Binder variants against a RiboL-PSP-HEPN domain-containing protein

The target is a RiboL-PSP-HEPN domain-containing protein from Alphaproteobacteria.

Target sequence: MEKEIARFMLKASKFEFFVVNRDIALALTKSLRTFTVISGINWTKLAQRVEAKFPFKSFDFSKSGFEIFAQTAPQYLVIKENDRIDWDSDNEPIDSWDRLLSRSYAQLRNNVAHGNKKQKAAPFTYERTAQFLPAGLALMDFIARQVFSETDWDTPIFS

Starting minibinder: SMFLYFVIHNLYRFIDALADGSKDDPQPFYDMLEESLRLLAQGNDKKLKKLLYKLIDDLKKQVRKMNREGQIGDDVAKSHIEFLDLIEEALDSA

Backbone model:
Amino acid sequence: MEKEIARFMLKASKFEFFVVNRDIALALTKSLRTFTVISGINWTKLAQRVEAKFPFKSFDFSKSGFEIFAQTAPQYLVIKENDRIDWDSDNEPIDSWDRLLSRSYAQLRNNVAHGNKKQKAAPFTYERTAQFLPAGLALMDFIARQVFSETDWDTPIFS
Amino acid sequence: SMFLYFVIHNLYRFIDALADGSKDDPQPFYDMLEESLRLLAQGNDKKLKKLLYKLIDDLKKQVRKMNREGQIGDDVAKSHIEFLDLIEEALDSA
Repeated sequence: MEKEIARFMLKASKFEFFVVNRDIALALTKSLRTFTVISGINWTKLAQRVEAKFPFKSFDFSKSGFEIFAQTAPQYLVIKENDRIDWDSDNEPIDSWDRLLSRSYAQLRNNVAHGNKKQKAAPFTYERTAQFLPAGLALMDFIARQVFSETDWDTPIFS
Repeated sequence: SMFLYFVIHNLYRFIDALADGSKDDPQPFYDMLEESLRLLAQGNDKKLKKLLYKLIDDLKKQVRKMNREGQIGDDVAKSHIEFLDLIEEALDSA
């Protein structure tokens, strides 16, 4: 599992790098002391690109490989009353590419990247991770191949 | 080199994520990234690779420290070390 998570993190990083190199307007940036660096993808703008080619309301998720992102957001850890740590979820419907990317996909990526002492349980269960990791890969591949017409987005960079 | 920039980008995103849960000041890691970007701009790939290997090693030490101190769990620490190993492997192929 830990190796699969690490490989997912690397592929997610390759995806971000690919997207912003195709269109810098899709980048979020952050200032270091003397340099501006890319800090992520603007999910709302990416969602607009996806919507333009594949309207969400008419999209057939059943064979997409990432239907789980349209059904529910990944759970996240919260601190509840009496400093108890528990799982919570966003119960708002996933009814747009923006929500799917910014709520479901981004939450998966956050869950696999984060740990801190305020979380007493693993960020996610093996069953939930097993469901979401393959869907995350399928979503990135779909966007790269079908929205950006790129078949080699996940090859070694600059070989 | 865009390959070396890809490595710097991965390490930046990793440091940013790691800092969110850390009691330690992340500024020394950001300083090393700043120097890495400077060396990249100069085309000094030999010094840049040396610095990136040091940064990776220092980040592994930080992850192990945070795990010993209970700031992150064993599963999270292991996945972070494996991610850094993948980045190091990518750097080896440069």

Every structure and outcome here comes from computation rather than measurement.

1. Q: In the computational model, does changing the binder's E to D at position 34 tighten or loosen the complex? A: Neither; the modelled complex is about as tight, and the start remains the running best. In helix 2, both acids hydrogen-bond to the target's loop residue T34. The shorter aspartate trades packing against target F35 for a bond to its backbone and contact with L32, apparently an even exchange.

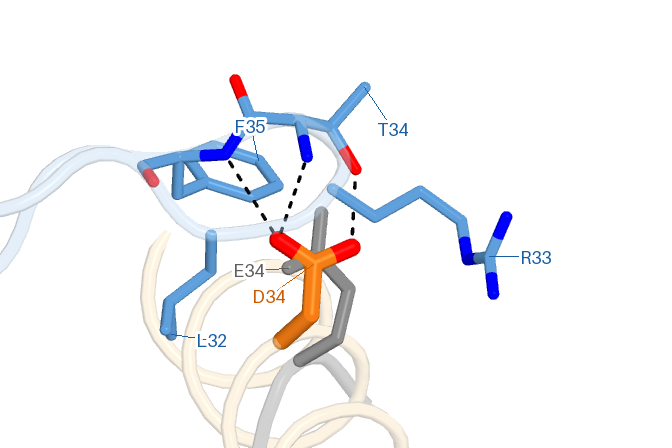
E to D at position 34 (old side chain gray, new orange), with target L32, R33, T34 and F35 in blue. In every panel, a dashed line is a polar contact in that particular model; the text goes by what most predictions agree on, which may be fewer bonds.

2. Q: Is it true that A to V at position 17 would leave binding unaffected? A: Yes, predicted binding is essentially unaffected, so alanine stays. This helix 1 alanine only grazes target A113 and H114. The larger valine rests against A113, but elsewhere binder L86 loses contact with target L10.

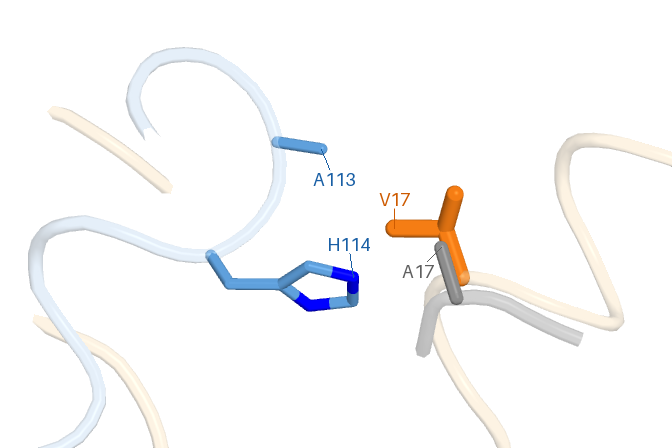
A to V at position 17, with target A113 and H114.

3. Q: Would swapping the running best for the mutant with A to T at position 17 improve our hit? A: No, it is predicted to be a lateral change and is not kept. Threonine fits more closely than alanine against target A113 and H114, while binder V76 loses target G115. As with valine, extra bulk here seems to bring no net benefit.

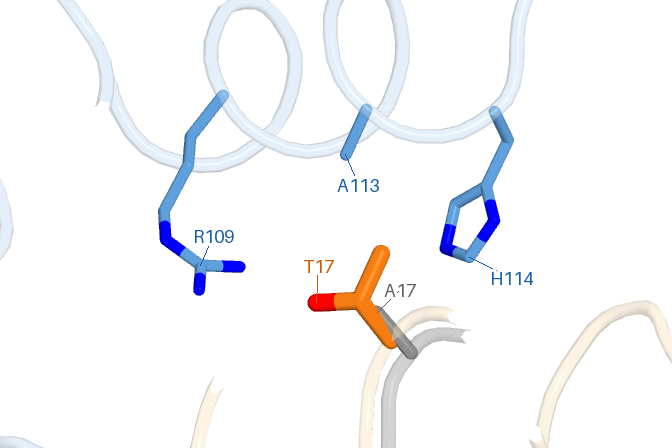
A to T at position 17, with target R109, A113 and H114.

4. Q: Imagine a binder that differs from the running best only by E to L at position 82. How would its affinity compare? A: Predicted affinity is higher, and this mutant becomes the running best. Both side chains reach from helix 4 to target E2 and K3. Leucine probably helps by removing a negative charge beside E2 and offering a nonpolar surface to the hydrocarbon stems of both residues. Elsewhere, binder I72 gains contact with target K117.

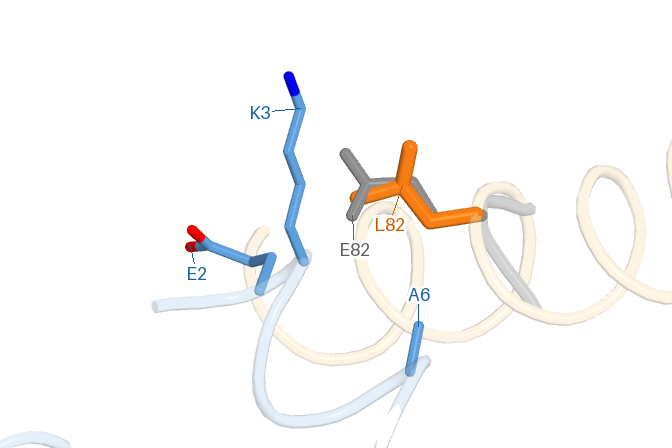
E to L at position 82, with target E2, K3 and A6.

5. Q: In the model, do F to I at position 3 and D to A at position 20 tighten or loosen the complex? A: Neither; the modelled complex holds about as well, and both changes are dropped. Position 3, in helix 1, shifts from target F158 to I157, exchanging one hydrophobic partner for another. Loop position 20 gives up its contact with target H114.

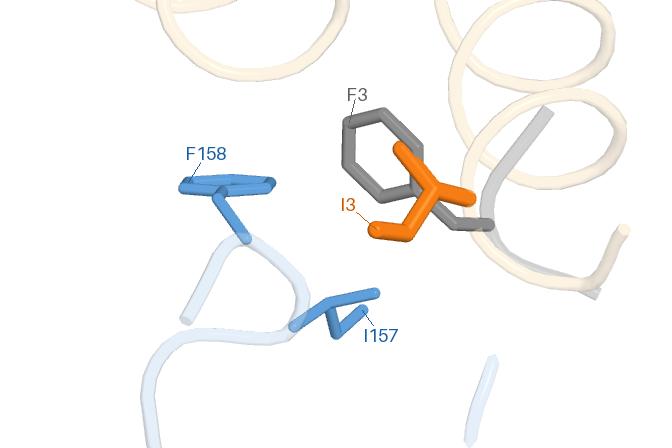
F to I at position 3, with target I157 and F158.

6. Q: Is it true that R to F at position 13 would leave binding unaffected? A: No, predicted binding drops sharply, so arginine stays. From helix 1, it forms a salt bridge with target E16 and a hydrogen bond to the backbone of S39. Phenylalanine can make neither and instead lies against target R109. Losing those polar links probably costs far more than is gained by removing a positive charge near R109.

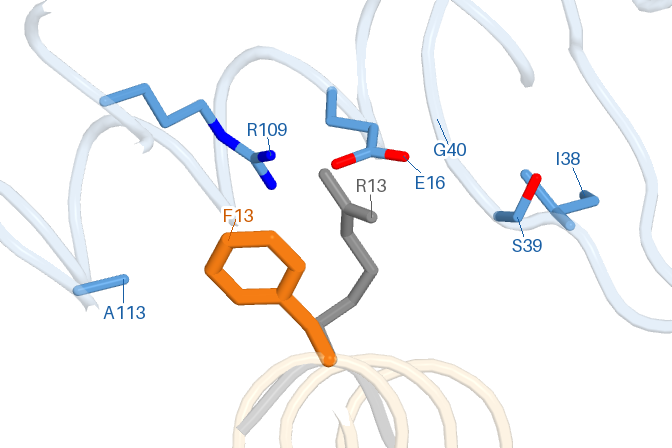
R to F at position 13, with target E16, S39 and R109.

7. Q: Would the mutant with D to A at position 20 and L to E at position 82 improve on the running best? A: No, it is a large predicted setback and is discarded. Alanine only skims target H114, and glutamate keeps target K3 but loses E2, consistent with repulsion between acids. Mutant 4 implicates position 82, though the change at 20, tolerated in mutant 5, may add to the loss.

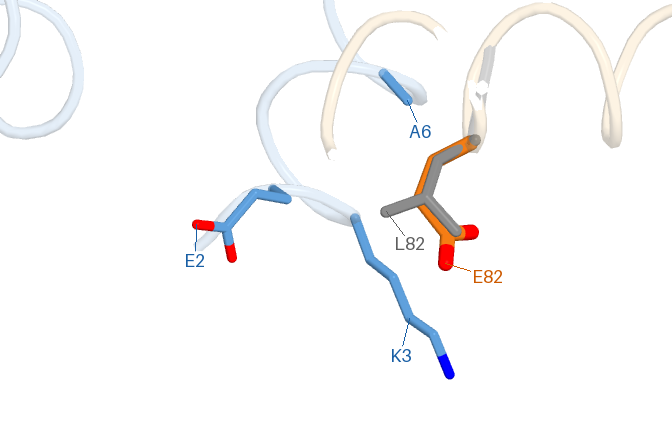
L to E at position 82, with target E2, K3 and A6.

8. Q: Imagine the running best with D to S at position 75 and S to K at position 93. How would its affinity compare? A: Predicted affinity is much higher, making this the running best. Both positions lie in helix 4. Aspartate 75 hydrogen-bonds to target Y126, whereas serine bonds to target E2, plausibly a better partner for a neutral residue. Position 93 goes from no lasting contact to brushing target F158, and binder G70 gains a backbone bond to target K120. Neither change is tested alone, so the credit cannot be divided.

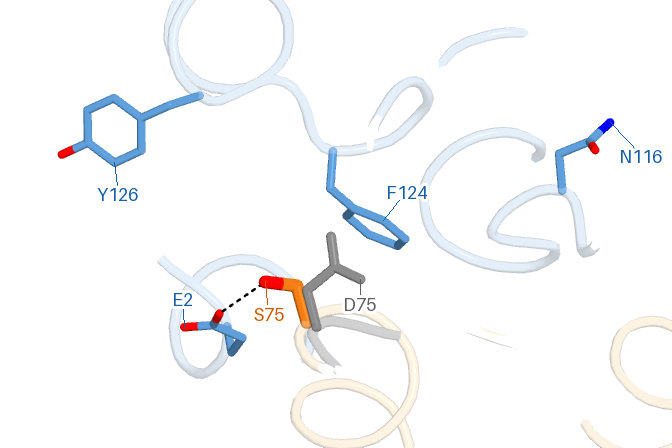
D to S at position 75, with target E2 and Y126.

9. Q: In the model, do A to T at position 17 and K to I at position 93 tighten or loosen the complex? A: They loosen the modelled complex and are not kept. Position 17 still meets target A113 and H114 but loses its backbone hydrogen bond to K117, and isoleucine 93 finds no stable partner. Binder G70 and I72 also lose their links to target K120 and K117. Threonine is neutral in mutant 3, but in a different background, so either change could be responsible.

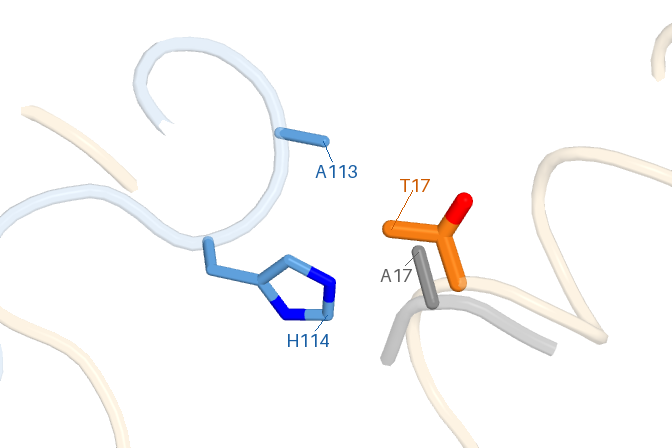
A to T at position 17, with target A113 and H114.

10. Q: Is it true that E to D at position 34 with G to P at position 73 would leave binding unaffected? A: No, predicted binding drops, and the running best stands. Aspartate grips the target loop as in mutant 1, while proline grazes target N116, where glycine makes no lasting contact. The losses include binder D16's salt bridge to target K30 and binder S75's bond to target E2. Rigid proline may distort the binder's loop, although it is not tested alone.

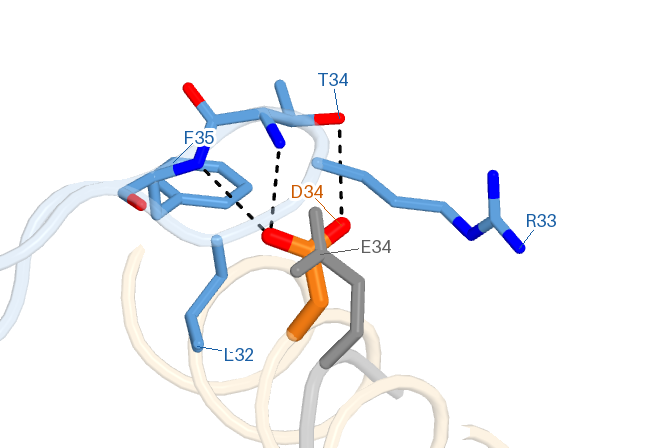
E to D at position 34, with target L32, R33, T34 and F35.

11. Q: Would the mutant with Y to A at position 5 and N to A at position 10 improve our hit? A: Yes, it is a predicted improvement and becomes the running best. Position 5 still touches target F17, while position 10 gives up its hydrogen bond to target S13. Binder F6 and H9 now reach S13, and H9 also meets target E16. The smaller side chains may together let helix 1 settle closer.

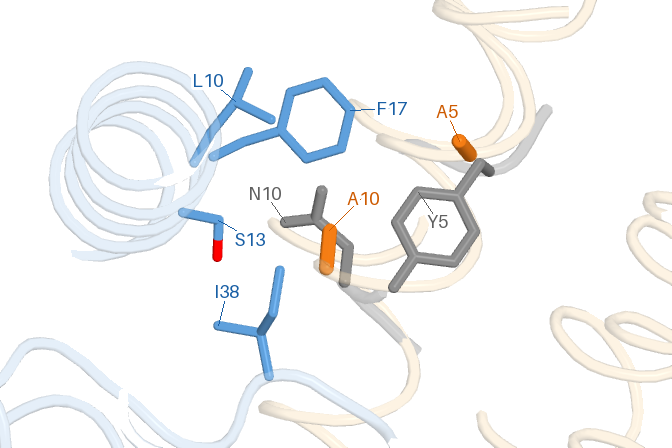
Y to A at position 5 and N to A at position 10, with target S13 and F17.

12. Q: Imagine changing only K to R at position 78. How would affinity compare with the running best? A: Predicted affinity is comparable, so lysine stays. Both residues lie against target E2 from helix 4, and arginine adds a salt bridge to it. Competition from water may leave that bridge worth little.

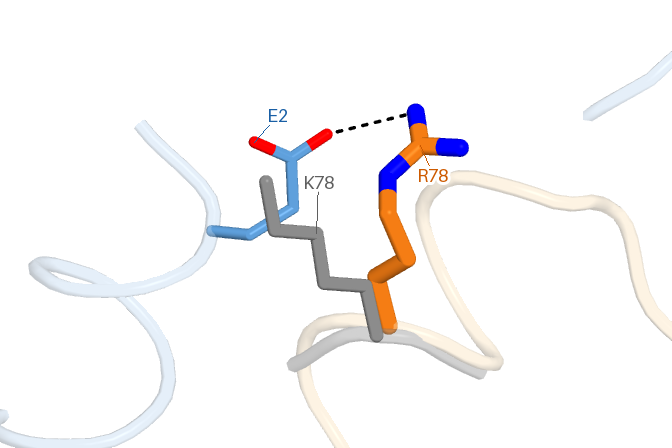
K to R at position 78, with target E2.

13. Q: In the model, does A to E at position 90 tighten or loosen the complex? A: Neither; modelled binding is about the same, and alanine stays. This helix 4 position has no lasting target contact until glutamate forms a salt bridge with target K14. The cost of ordering flexible side chains may offset the attraction.

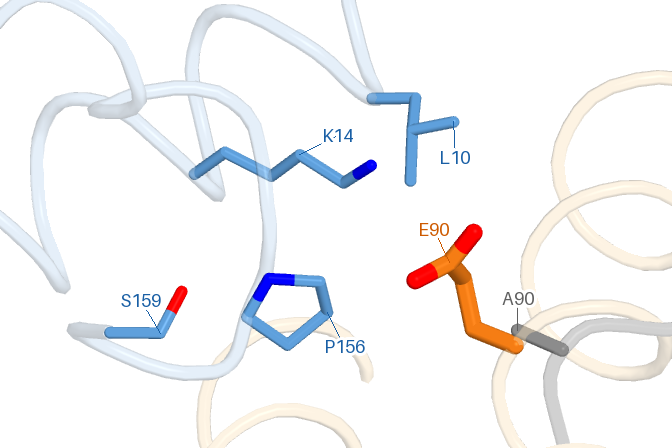
A to E at position 90, with target L10 and K14.

14. Q: Is it true that Y to F at position 12 would leave binding unaffected? A: Yes, predicted binding is essentially unaffected, and tyrosine stays. Either ring on helix 1 covers the target's strand residues V37 and S39, and phenylalanine also reaches K30. The hydroxyl appears dispensable.

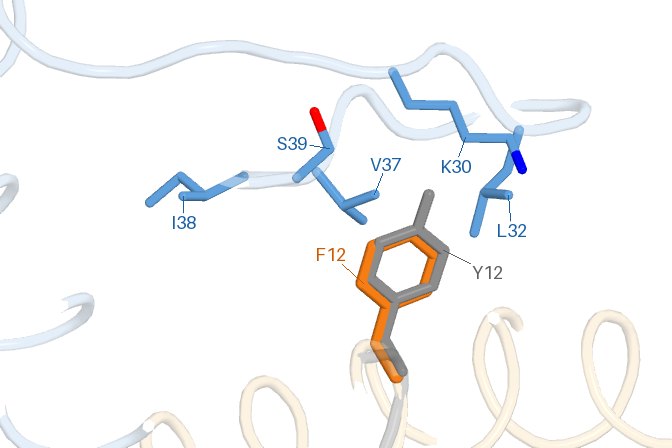
Y to F at position 12, with target K30, V37 and S39.

15. Q: Would swapping the running best for the mutant with K to N at position 78 improve our hit? A: No, the prediction is a lateral change, and it is not kept. Asparagine preserves the contact with target E2 and adds a hydrogen bond. Since lysine, arginine and asparagine fare alike, positive charge seems unnecessary here.

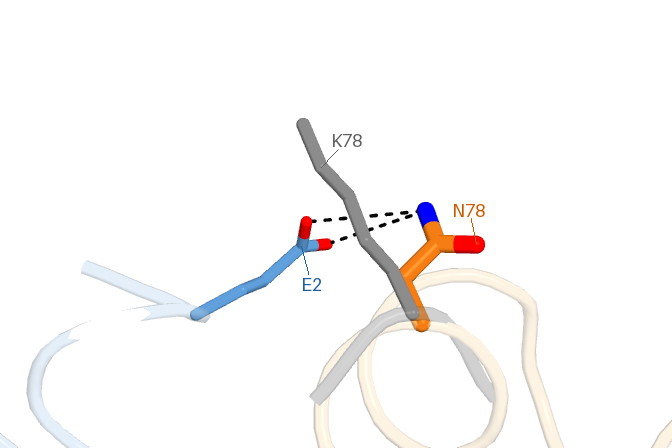
K to N at position 78, with target E2.

16. Q: Imagine the running best with A to T at position 10 and I to W at position 72. How would its affinity compare? A: Predicted affinity is roughly unchanged, and neither change is kept. Threonine restores a hydrogen bond to target S13, while binder H9 loses contact with that serine. In the loop, tryptophan gives up isoleucine's contact with target K117 and only brushes A113, H114 and K120. Gains and losses may cancel.

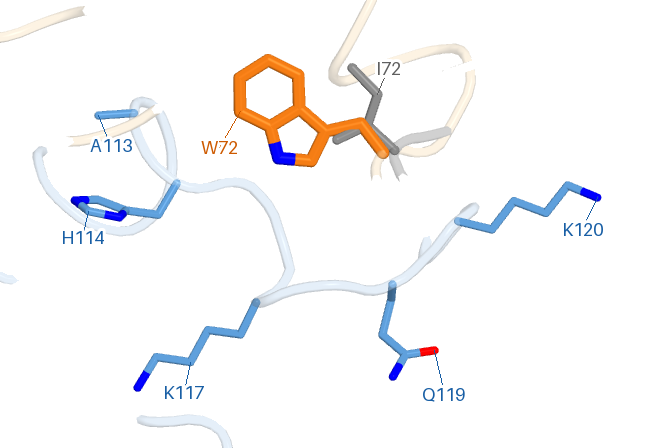
I to W at position 72, with target A113, H114, K117 and K120.

17. Q: In the model, does L to E at position 86 tighten or loosen the complex? A: Neither; the modelled complex is about as tight, and leucine stays. From helix 4, leucine nestles against target A6, R7 and L10. Glutamate replaces that packing with a salt bridge to R7, which seems to compensate.

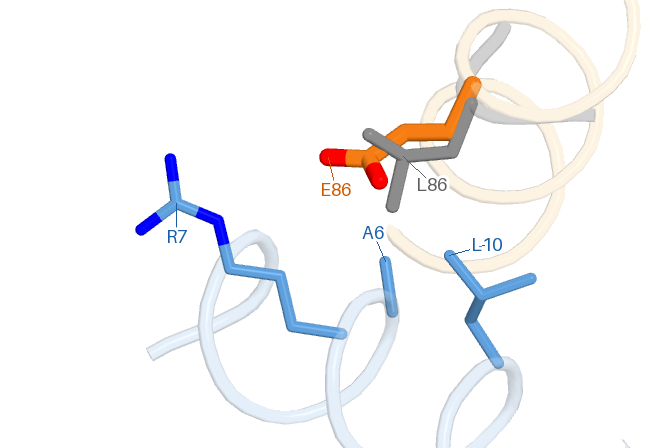
L to E at position 86, with target A6, R7 and L10.

The overall best is mutant 11, predicted to bind far better than the start. It carries alanine at positions 5 and 10, serine at 75, leucine at 82 and lysine at 93.

Final sequence: SMFLAFVIHALYRFIDALADGSKDDPQPFYDMLEESLRLLAQGNDKKLKKLLYKLIDDLKKQVRKMNREGQIGDSVAKSHILFLDLIEEALDKA

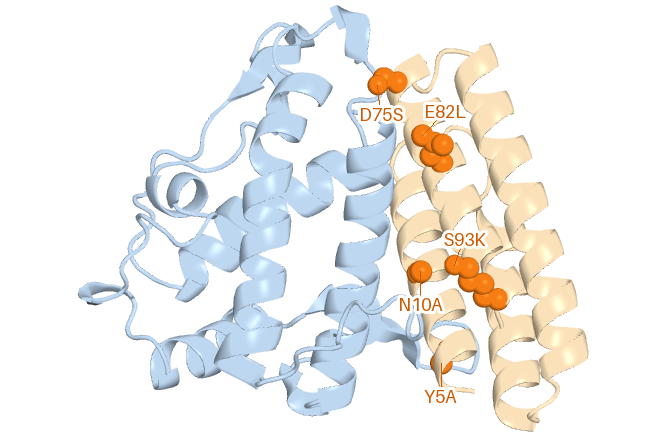
The final complex, with the target pale blue, the binder pale orange and side chains that differ from the start as orange spheres.

On binder helix 1, the predictions favor arginine at 13 to engage target E16 and S39, and small residues at 5 and 10, tested as a pair. On helix 4, they favor uncharged residues near target E2: leucine at 82, and serine at 75 together with lysine at 93. The modelled interface also rests on binder F6, H9 and F83 against the target's helical surface, though these are never varied, and on an aromatic ring at 12 and either acid at 34.

The predictions argue against phenylalanine at 13, glutamate at 82, threonine 17 paired with isoleucine 93, and aspartate 34 paired with proline 73. Added salt bridges at 78, 86 or 90 are tolerated but bring no clear predicted gain.